Editing a nanobody against an ASCH domain protein

A phenylalanine, together with a tyrosine and a methionine, forms a hydrophobic patch in an otherwise largely polar site on the target, an ASCH domain-containing protein from Bacillaceae.

Target sequence, possibly one domain of the protein: MEHTMRLNETPFYSMKSGRKKVEVRLNDEKRRRVKVGDTITFTKIPEGNETLTVEVISLKQYSSFKEMYENIPASDFDAVGSSIGEMVEQTYQIYSPEKEKEWGTLAIIIRLMDGKSHKY

Starting nanobody: EVQLVESGGGLVQPGGSLRLSCAASGFTVSRRSMAWYRQAPGKGRELVAGIYTDGSTNYADSVKGRFTISRDNAKNTLYLQMNSLRPEDTAVYYCAADRFRFASADEVKYYWGQGTLVTVSS

Predicted structure:
């Protein structure tokens, strides 16, 4: 199964470099369709002119972002040097604690399919 | 808390130069994609120049060859060197930093500075 998602500039380049091995999202309806072995094509936003394709290696659900960050090394998020508290605070600027409680969280463990992005 | 504070704007004659600075706190400038945007009176905010975590840069066609984006990691500061200024460069210039580092969403969000005014009078 092939999925399409958007990826912000900083995490996009982090993933392209191979440093970011885990993508962080709410476990909402769209993310719940992702299965191990599927592919995801990320479009870099806001430009929309570059894509990156990954294979889903594993999926890990957590009730909170705090639990996720306690159980996956910071290096896999490209977040070395950040405390768990800082990571949670930054994540709450994107996803509210109410949404976290409503949906839960999803760690998507990925592998770059060719190590290159596609520009158009 | 993340803060971006621009400085270096002012009044300048056509053909002149200015260097804008953006002092960042609450994050390391080398770990985030950053950009300068500008907004002329009655216009929308438009990208001027971007710098990415791998050091690559992007420029609006209207400023290529005249403007240079850079950063000083030791000072945690982003710069915009503006040369050969034209009246159409008159705008409030904003420093922007990507809010996302390790988590993502399907939307764009930036941290923004309050802006610094550049006036190029003919």
């Amino acid at each position: 199964m092939e999925h399409t998602m958007r990826l912000n500039e900083t995490p996009f380049y982090s993933m392209k470099s191979g440093r970011k091995k885990v993508e962080v999202r709410l476990n909402d309806e769209k993310r719940r369709r992702v299965k191990v072995g599927d592919t995801i094509t990320f479009t870099k936003i806001p430009e929309g002119n570059e894509t990156l394709t990954v294979e889903v290696i594993s999926l890990k659900q957590y009730s909170s972002f705090k639990e996720m960050y306690e159980n996956i090394p910071a290096s896999d998020f490209d977040a070395v040097g950040s405390s768990i508290g800082e990571m949670v605070e930054q994540t709450y600027q994107i996803y509210s604690p109410e949404k976290e409680k409503e949906w839960g969280t999803l760690a998507i463990i990925i592998r770059l399919m060719d190590g290159k992005s596609h520009k158009y | 808390e993340v803060q971006l504070v621009e400085s270096g704007g002012g009044l300048v004659q056509p053909g002149g130069s200015l260097r804008l600075s953006c002092a960042a706190s609450g994050f390391t400038v080398s770990r985030r994609s950053m950009a300068w945007y500008r907004q002329a009176p009655g216009k929308g905010r438009e990208l001027v120049a971007g710098i990415y975590t791998d050091g690559s840069t992007n420029y609006a066609d209207s400023v290529k060859g005249r403007f240079t984006i850079s950063r000083d990691n030791a000072k945690n500061t982003l710069y915009l060197q503006m040369n050969s200024l034209r009246p159409e460069d008159t705008a409030v210039y904003y420093c922007a930093a990507d809010r996302f580092r390790f988590a993502s969403a399907d939307e764009v969000k930036y941290y923004w500075g309050q802006g610094t005014l550049v006036t190029v009078s003919s």

All structures, and all verdicts on binding, were computed rather than measured. Numbering is sequential along each chain and follows no antibody scheme. The starting binder made most of its contacts through CDR3, whose Phe102 lay against the target's Tyr69, Phe77 and Met87.

Trial 1 made the CDR3 edits F100W/R101N/Y111P. Phe100 had rested against target Asn8, Pro11 and Ile94, Arg101 had hydrogen-bonded to target Ser82, and Tyr111 had grazed target Gln93. By the model, the variant was far less likely to bind than the start. It could not be placed reliably on the target, so no single edit could be blamed.

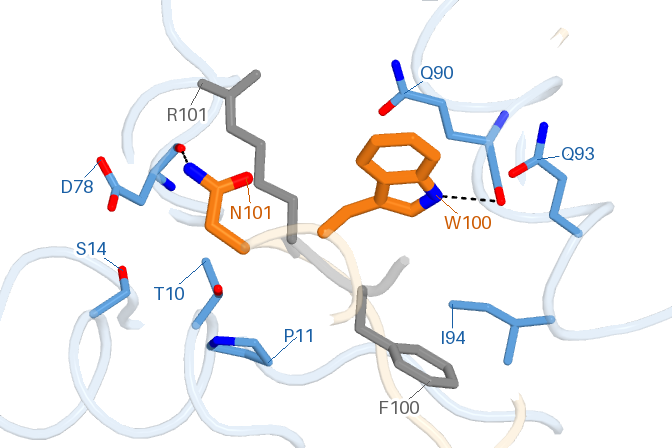
F100W and R101N, with old side chains in gray, new ones in orange, and target residues including Pro11, Asp78 and Ile94 in blue. Only one of the repeated predictions is pictured each time, with dashes for its possible hydrogen bonds; some don't hold up in repeat predictions, and the text doesn't count them.

Trial 2, R99A, shortened a CDR3 arginine that only brushed target Gln93. The predicted likelihood of binding stayed about the same, and the start remained the running best. Ala99 made no lasting contact, and the long side chain seemed dispensable in this design.

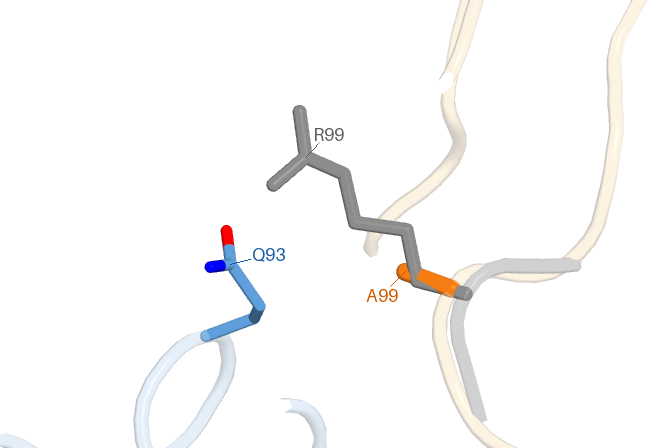
R99A beside target Gln93.

Trial 3, D54S, changed a CDR2 aspartate that lay against target Tyr13. The model judged binding less likely. Ser54 had no stable contact, and binder Arg32 lost its hydrogen bond to target Gln90. Serine was perhaps too short to reach the tyrosine.

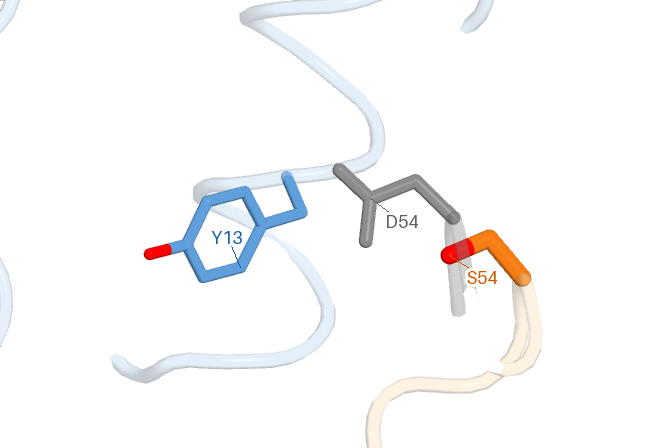
D54S beside target Tyr13.

Trial 4 combined D98R/A103V/S104W in CDR3. Asp98 had hydrogen-bonded to target Thr10 and the backbone of Glu9, Ala103 had touched target Val24, and Ser104 had hydrogen-bonded to target Glu23. Binding became far less likely in the prediction, and no dependable complex emerged. Either the charge reversal or the added bulk could have disrupted the loop's fit.

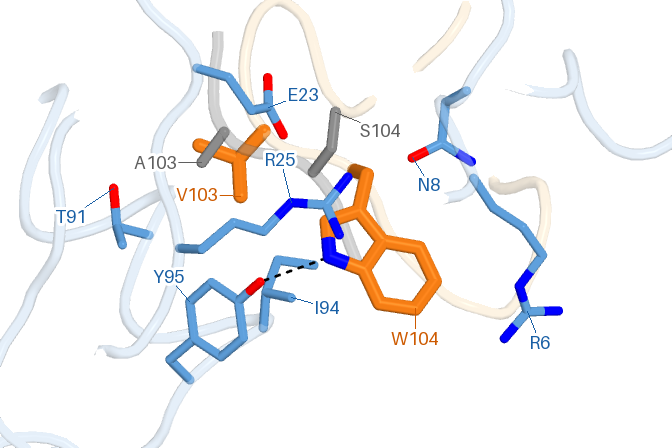
S104W and A103V near target Glu23, Arg25, Ile94 and Tyr95.

Trial 5, Y52F, took the hydroxyl from a CDR2 tyrosine that leaned on target Tyr13 and hydrogen-bonded to Glu47. The variant was modelled as about equally likely to bind and was not kept. Phe52 lay against target Glu9 and Tyr13, suggesting that ring contact sufficed without the hydrogen bond.

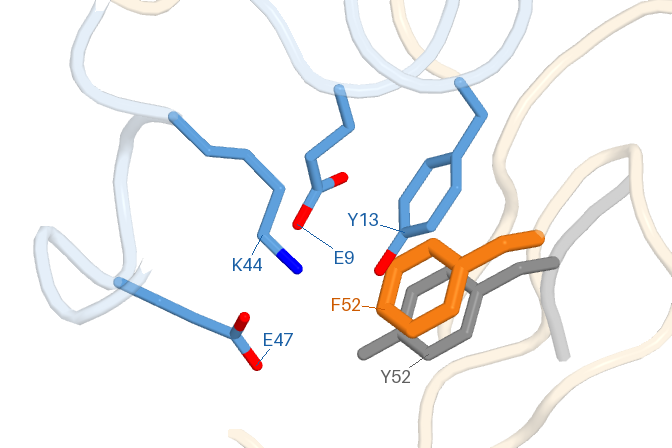
Y52F among target Glu9, Tyr13, Lys44 and Glu47.

Trial 6 made F100N/F102H/S104Y, changing the binder's ring beside target Ile94, its ring on the hydrophobic patch, and its serine bonded to target Glu23. This design was less likely to bind, by the model. Its position on the target was uncertain. Polar replacements may have given up hydrophobic contact, or tyrosine may have crowded the serine's space.

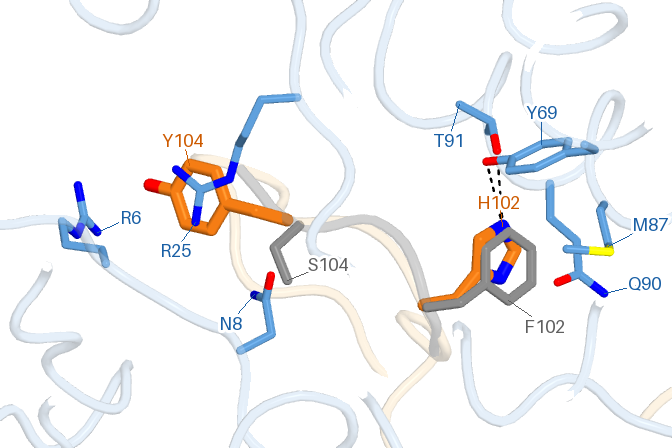
S104Y and F102H near target Arg25, Tyr69, Met87 and Gln90.

Trial 7, A105S, added a hydroxyl to a CDR3 alanine that touched target Tyr95 and bonded through its backbone to Asn8. The model found the variant more likely to bind, and it became the running best. Ser105 kept the same partners, so the contacts did not explain the gain.

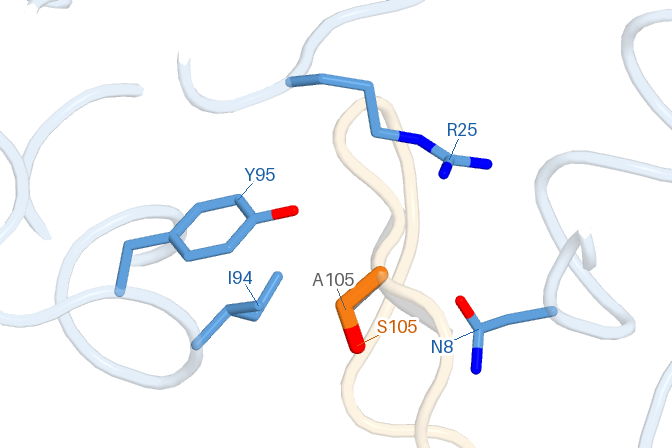
A105S near target Asn8, Arg25, Ile94 and Tyr95.

Trial 8, T53I, replaced a CDR2 threonine in glancing contact with target Thr10 and Tyr13. Predicted binding was less likely than for the running best. Ile53 settled against target Thr10, but binder Ser33 lost its backbone hydrogen bond to that residue, and binder Tyr52 left target Tyr13. The larger side chain may have displaced its neighbours.

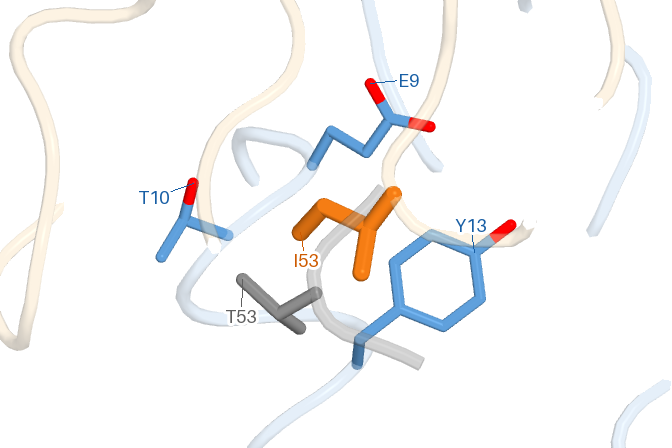
T53I near target Glu9, Thr10 and Tyr13.

Trial 9, K109Y, changed a CDR3 lysine that hydrogen-bonded to the backbone of target Ile94. The result was computed to be less likely to bind. Tyr109 only skimmed target Asn8, so the ring apparently offered little in this setting to replace the lysine's bond.

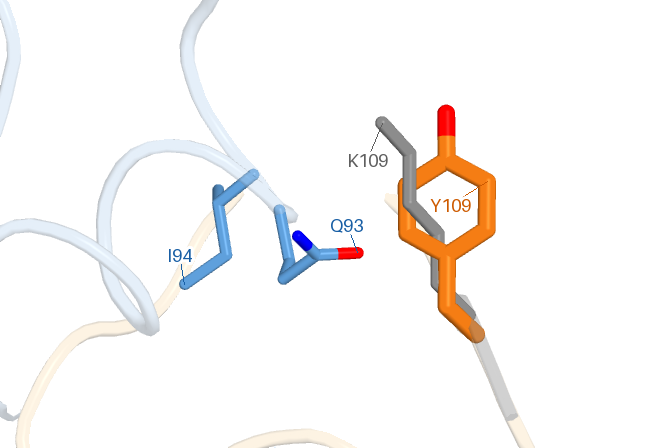
K109Y beside target Gln93 and Ile94.

Trial 10 paired R101H/S104N. Arg101 had bonded to target Ser82 and the Asp78 backbone, and the Ser104 hydroxyl to target Glu23. The pair made binding less likely, according to the model. His101 kept only the Asp78 bond, while Asn104 gave up Glu23 and pressed against target Leu7, Pro11 and Arg25. Either lost hydrogen bond may have outweighed the added contact.

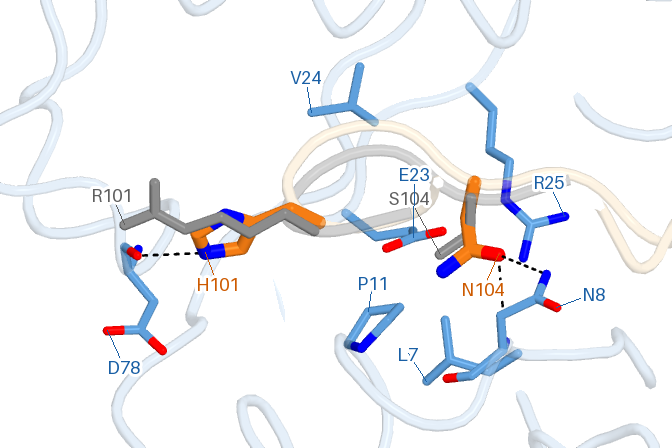
S104N and R101H near target Leu7, Glu23, Arg25 and Asp78.

Trial 11, D106W, replaced a CDR3 aspartate that formed salt bridges with target Arg25 and Arg31. The model rated this design less likely to bind. Trp106 retained a backbone hydrogen bond to target Arg6, but a neutral ring cannot form salt bridges, which probably accounted for the decline.

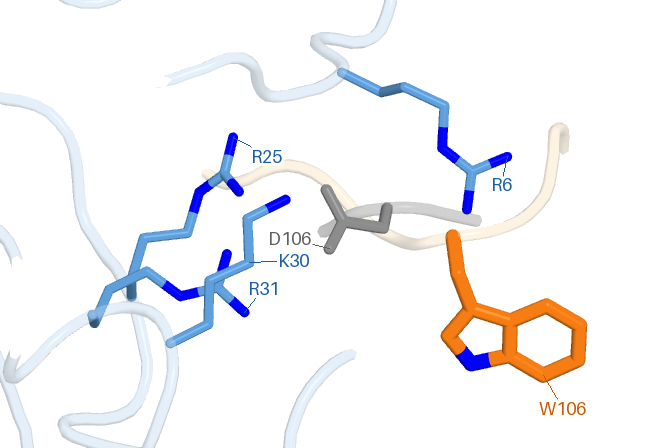
D106W among target Arg6, Arg25, Lys30 and Arg31.

Trial 12, D98K, reversed the charge of the binder aspartate that bonded to target Thr10 while sitting close to the acidic Glu9. The variant was far less likely to bind, by the model, and had no reliable placement. Charge alone would have recommended lysine. However, target Glu9 and Thr10 begin a helix, where exposed backbone NH groups favor an acceptor such as aspartate. Neither lysine nor the earlier arginine could have filled that probable role.

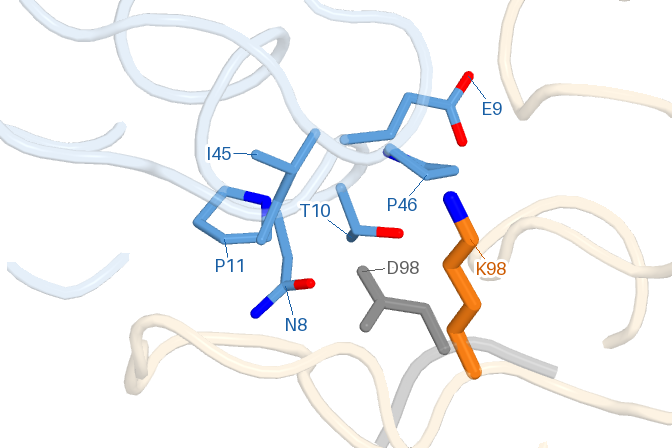
D98K near target Asn8, Glu9, Thr10 and Pro11.

Trial 13 combined A103L/V108L/K109Y. Ala103 had touched target Val24, Val108 had rested on target Ile45 and Pro46, and Lys109 had bonded to the backbone of target Ile94. Binding was predicted to be more likely, and all three edits entered the running best. Leu103 reached target Gln90, Thr91 and Ile94 as well as Val24. Leu108 kept the valine's partners, and Tyr109 now lay on target Ile94 with a backbone bond to Asn8. Better filling by Leu103 was a plausible cause, since K109Y alone had been unfavorable, but no variant isolated it.

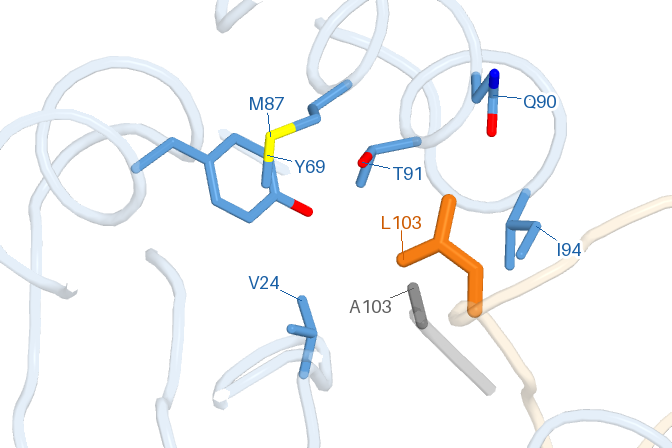
A103L among target Val24, Gln90, Thr91 and Ile94.

Trial 14 made E107D/Y109H. Both old residues had bonded through their backbones to target Asn8, and Tyr109 had also touched target Ile94. By the model, the new design was more likely to bind, so it became the running best. Asp107 and His109 preserved those contacts, leaving the reason for the gain unclear.

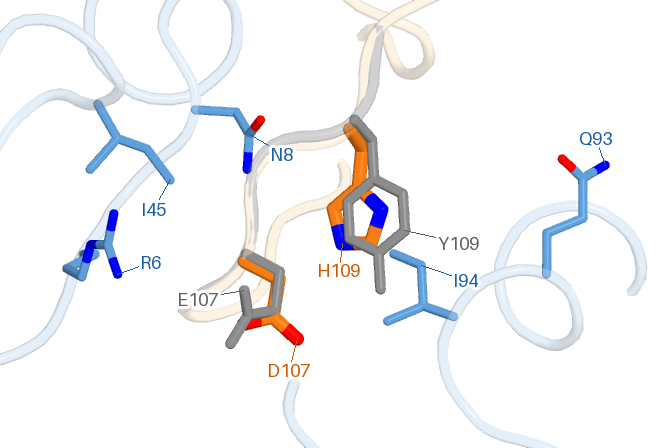
Y109H and E107D near target Arg6, Asn8 and Ile94.

Trial 15 made N58L/F100S/H109Q. Asn58 in CDR2 had hydrogen-bonded to target Glu47, Phe100 had by now shifted onto target Gln90, Gln93 and Ile94, and His109 had met target Asn8 and Ile94. The variant came out less likely to bind in the model. Leu58 touched Glu47 without a hydrogen bond, Ser100 scarcely reached the target, and Gln109 kept the histidine's partners. Loss of the phenyl ring or of the Glu47 bond could have been responsible.

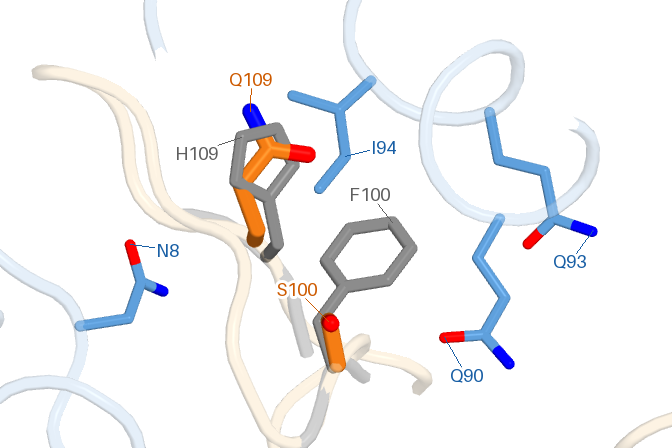
F100S and H109Q near target Asn8, Gln90, Gln93 and Ile94.

Trial 16, Y110R, changed a CDR3 tyrosine that hydrogen-bonded to target Glu9 and lay against Pro46. The model judged it more likely to bind, and the edit was carried forward. Arg110 formed a salt bridge with Glu9 while still touching Pro46, so it probably added charge attraction without sacrificing packing. Target Glu47 also traded its hydrogen bonds with binder Tyr52 and Asn58 for one with framework Tyr37.

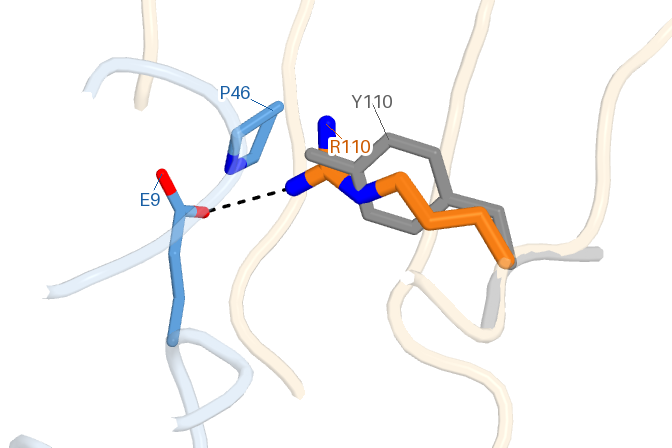
Y110R beside target Glu9 and Pro46.

Trial 17 made F100Y/L103A/L108V. Phe100 and Leu103 had both packed around target Gln90 and Ile94, and Leu108 had covered target Ile45 and Pro46. Predicted binding became far less likely. Tyr100 retained only target Ile94 and Ala103 only target Val24, while Val108 kept the leucine's partners. Thinner packing along the helix bearing Gln90 and Ile94 was the likely cause, though the edits' shares could not be separated.

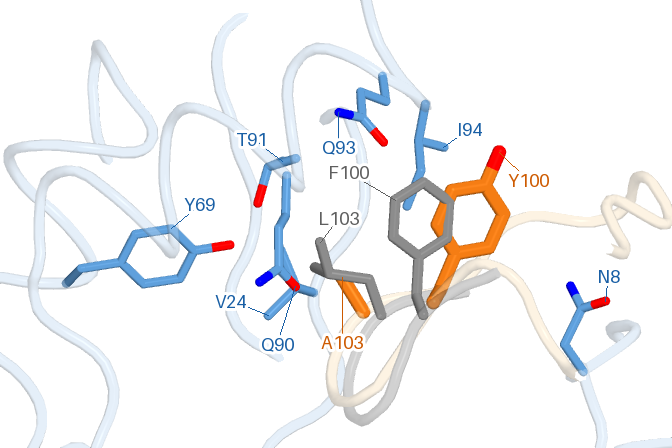
L103A and F100Y near target Val24, Gln90, Thr91 and Ile94.

Trial 18, D106A, trimmed the binder aspartate that now formed salt bridges with target Arg25, Lys30 and Arg31 and hydrogen-bonded to Arg6. The design was far less likely to bind, by the model. Ala106 made only faint contact with target Arg6 and Ile45. Binder Asp107 also lost its bond to target Asn8, and binder Leu108 its contact with Ile45, suggesting that the aspartate had anchored this stretch of the loop.

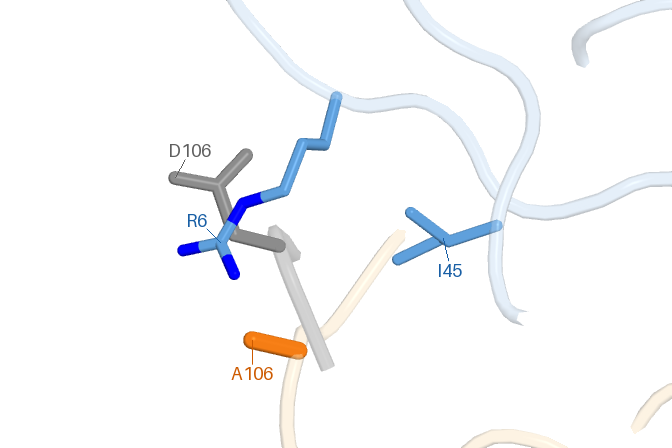
D106A near target Arg6 and Ile45, with the old binder laid onto the new pose.

The overall best was the design from trial 16, carrying A103L/A105S/E107D/V108L/K109H/Y110R. The model placed it confidently and found it far more likely to bind than the start.

Final nanobody: EVQLVESGGGLVQPGGSLRLSCAASGFTVSRRSMAWYRQAPGKGRELVAGIYTDGSTNYADSVKGRFTISRDNAKNTLYLQMNSLRPEDTAVYYCAADRFRFLSSDDLHRYWGQGTLVTVSS

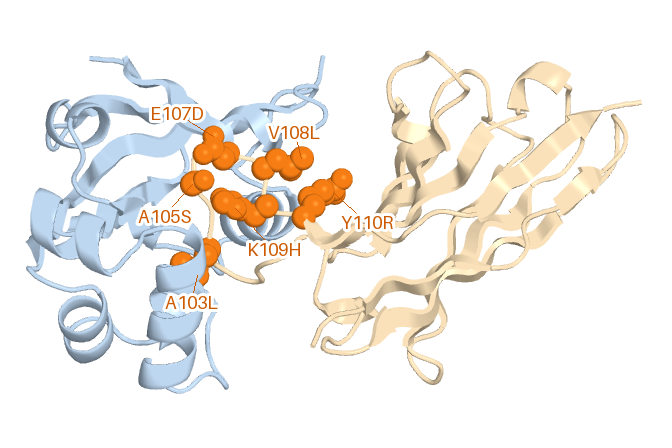
The final complex, with the target in pale blue, the binder in pale orange, and side chains that differ from the start as orange spheres.

Against this target, the predictions favored a CDR3 with well-placed charges around a hydrophobic centre. Single edits gave the clearest support to binder Asp98 for hydrogen bonds at target Glu9 and Thr10, Asp106 for the target's basic cluster of Arg25, Lys30 and Arg31, and Arg110 for target Glu9. They also favored serine over alanine at binder position 105. Combined edits suggested, less directly, keeping Phe102 on the hydrophobic patch, Phe100 and Leu103 against target Gln90 and Ile94, and a small polar serine at 104. Binder position 108 met target Ile45 and Pro46 with either aliphatic side chain tried, Asp107 and His109 were favored as a pair, and either aromatic ring tried served at 52.

The predictions disfavored a positive charge at binder position 98 despite the nearby glutamate, a neutral residue at 106, and isoleucine at 53 or serine at 54 in CDR2. They also went against every combination that enlarged Ser104 or replaced Phe100.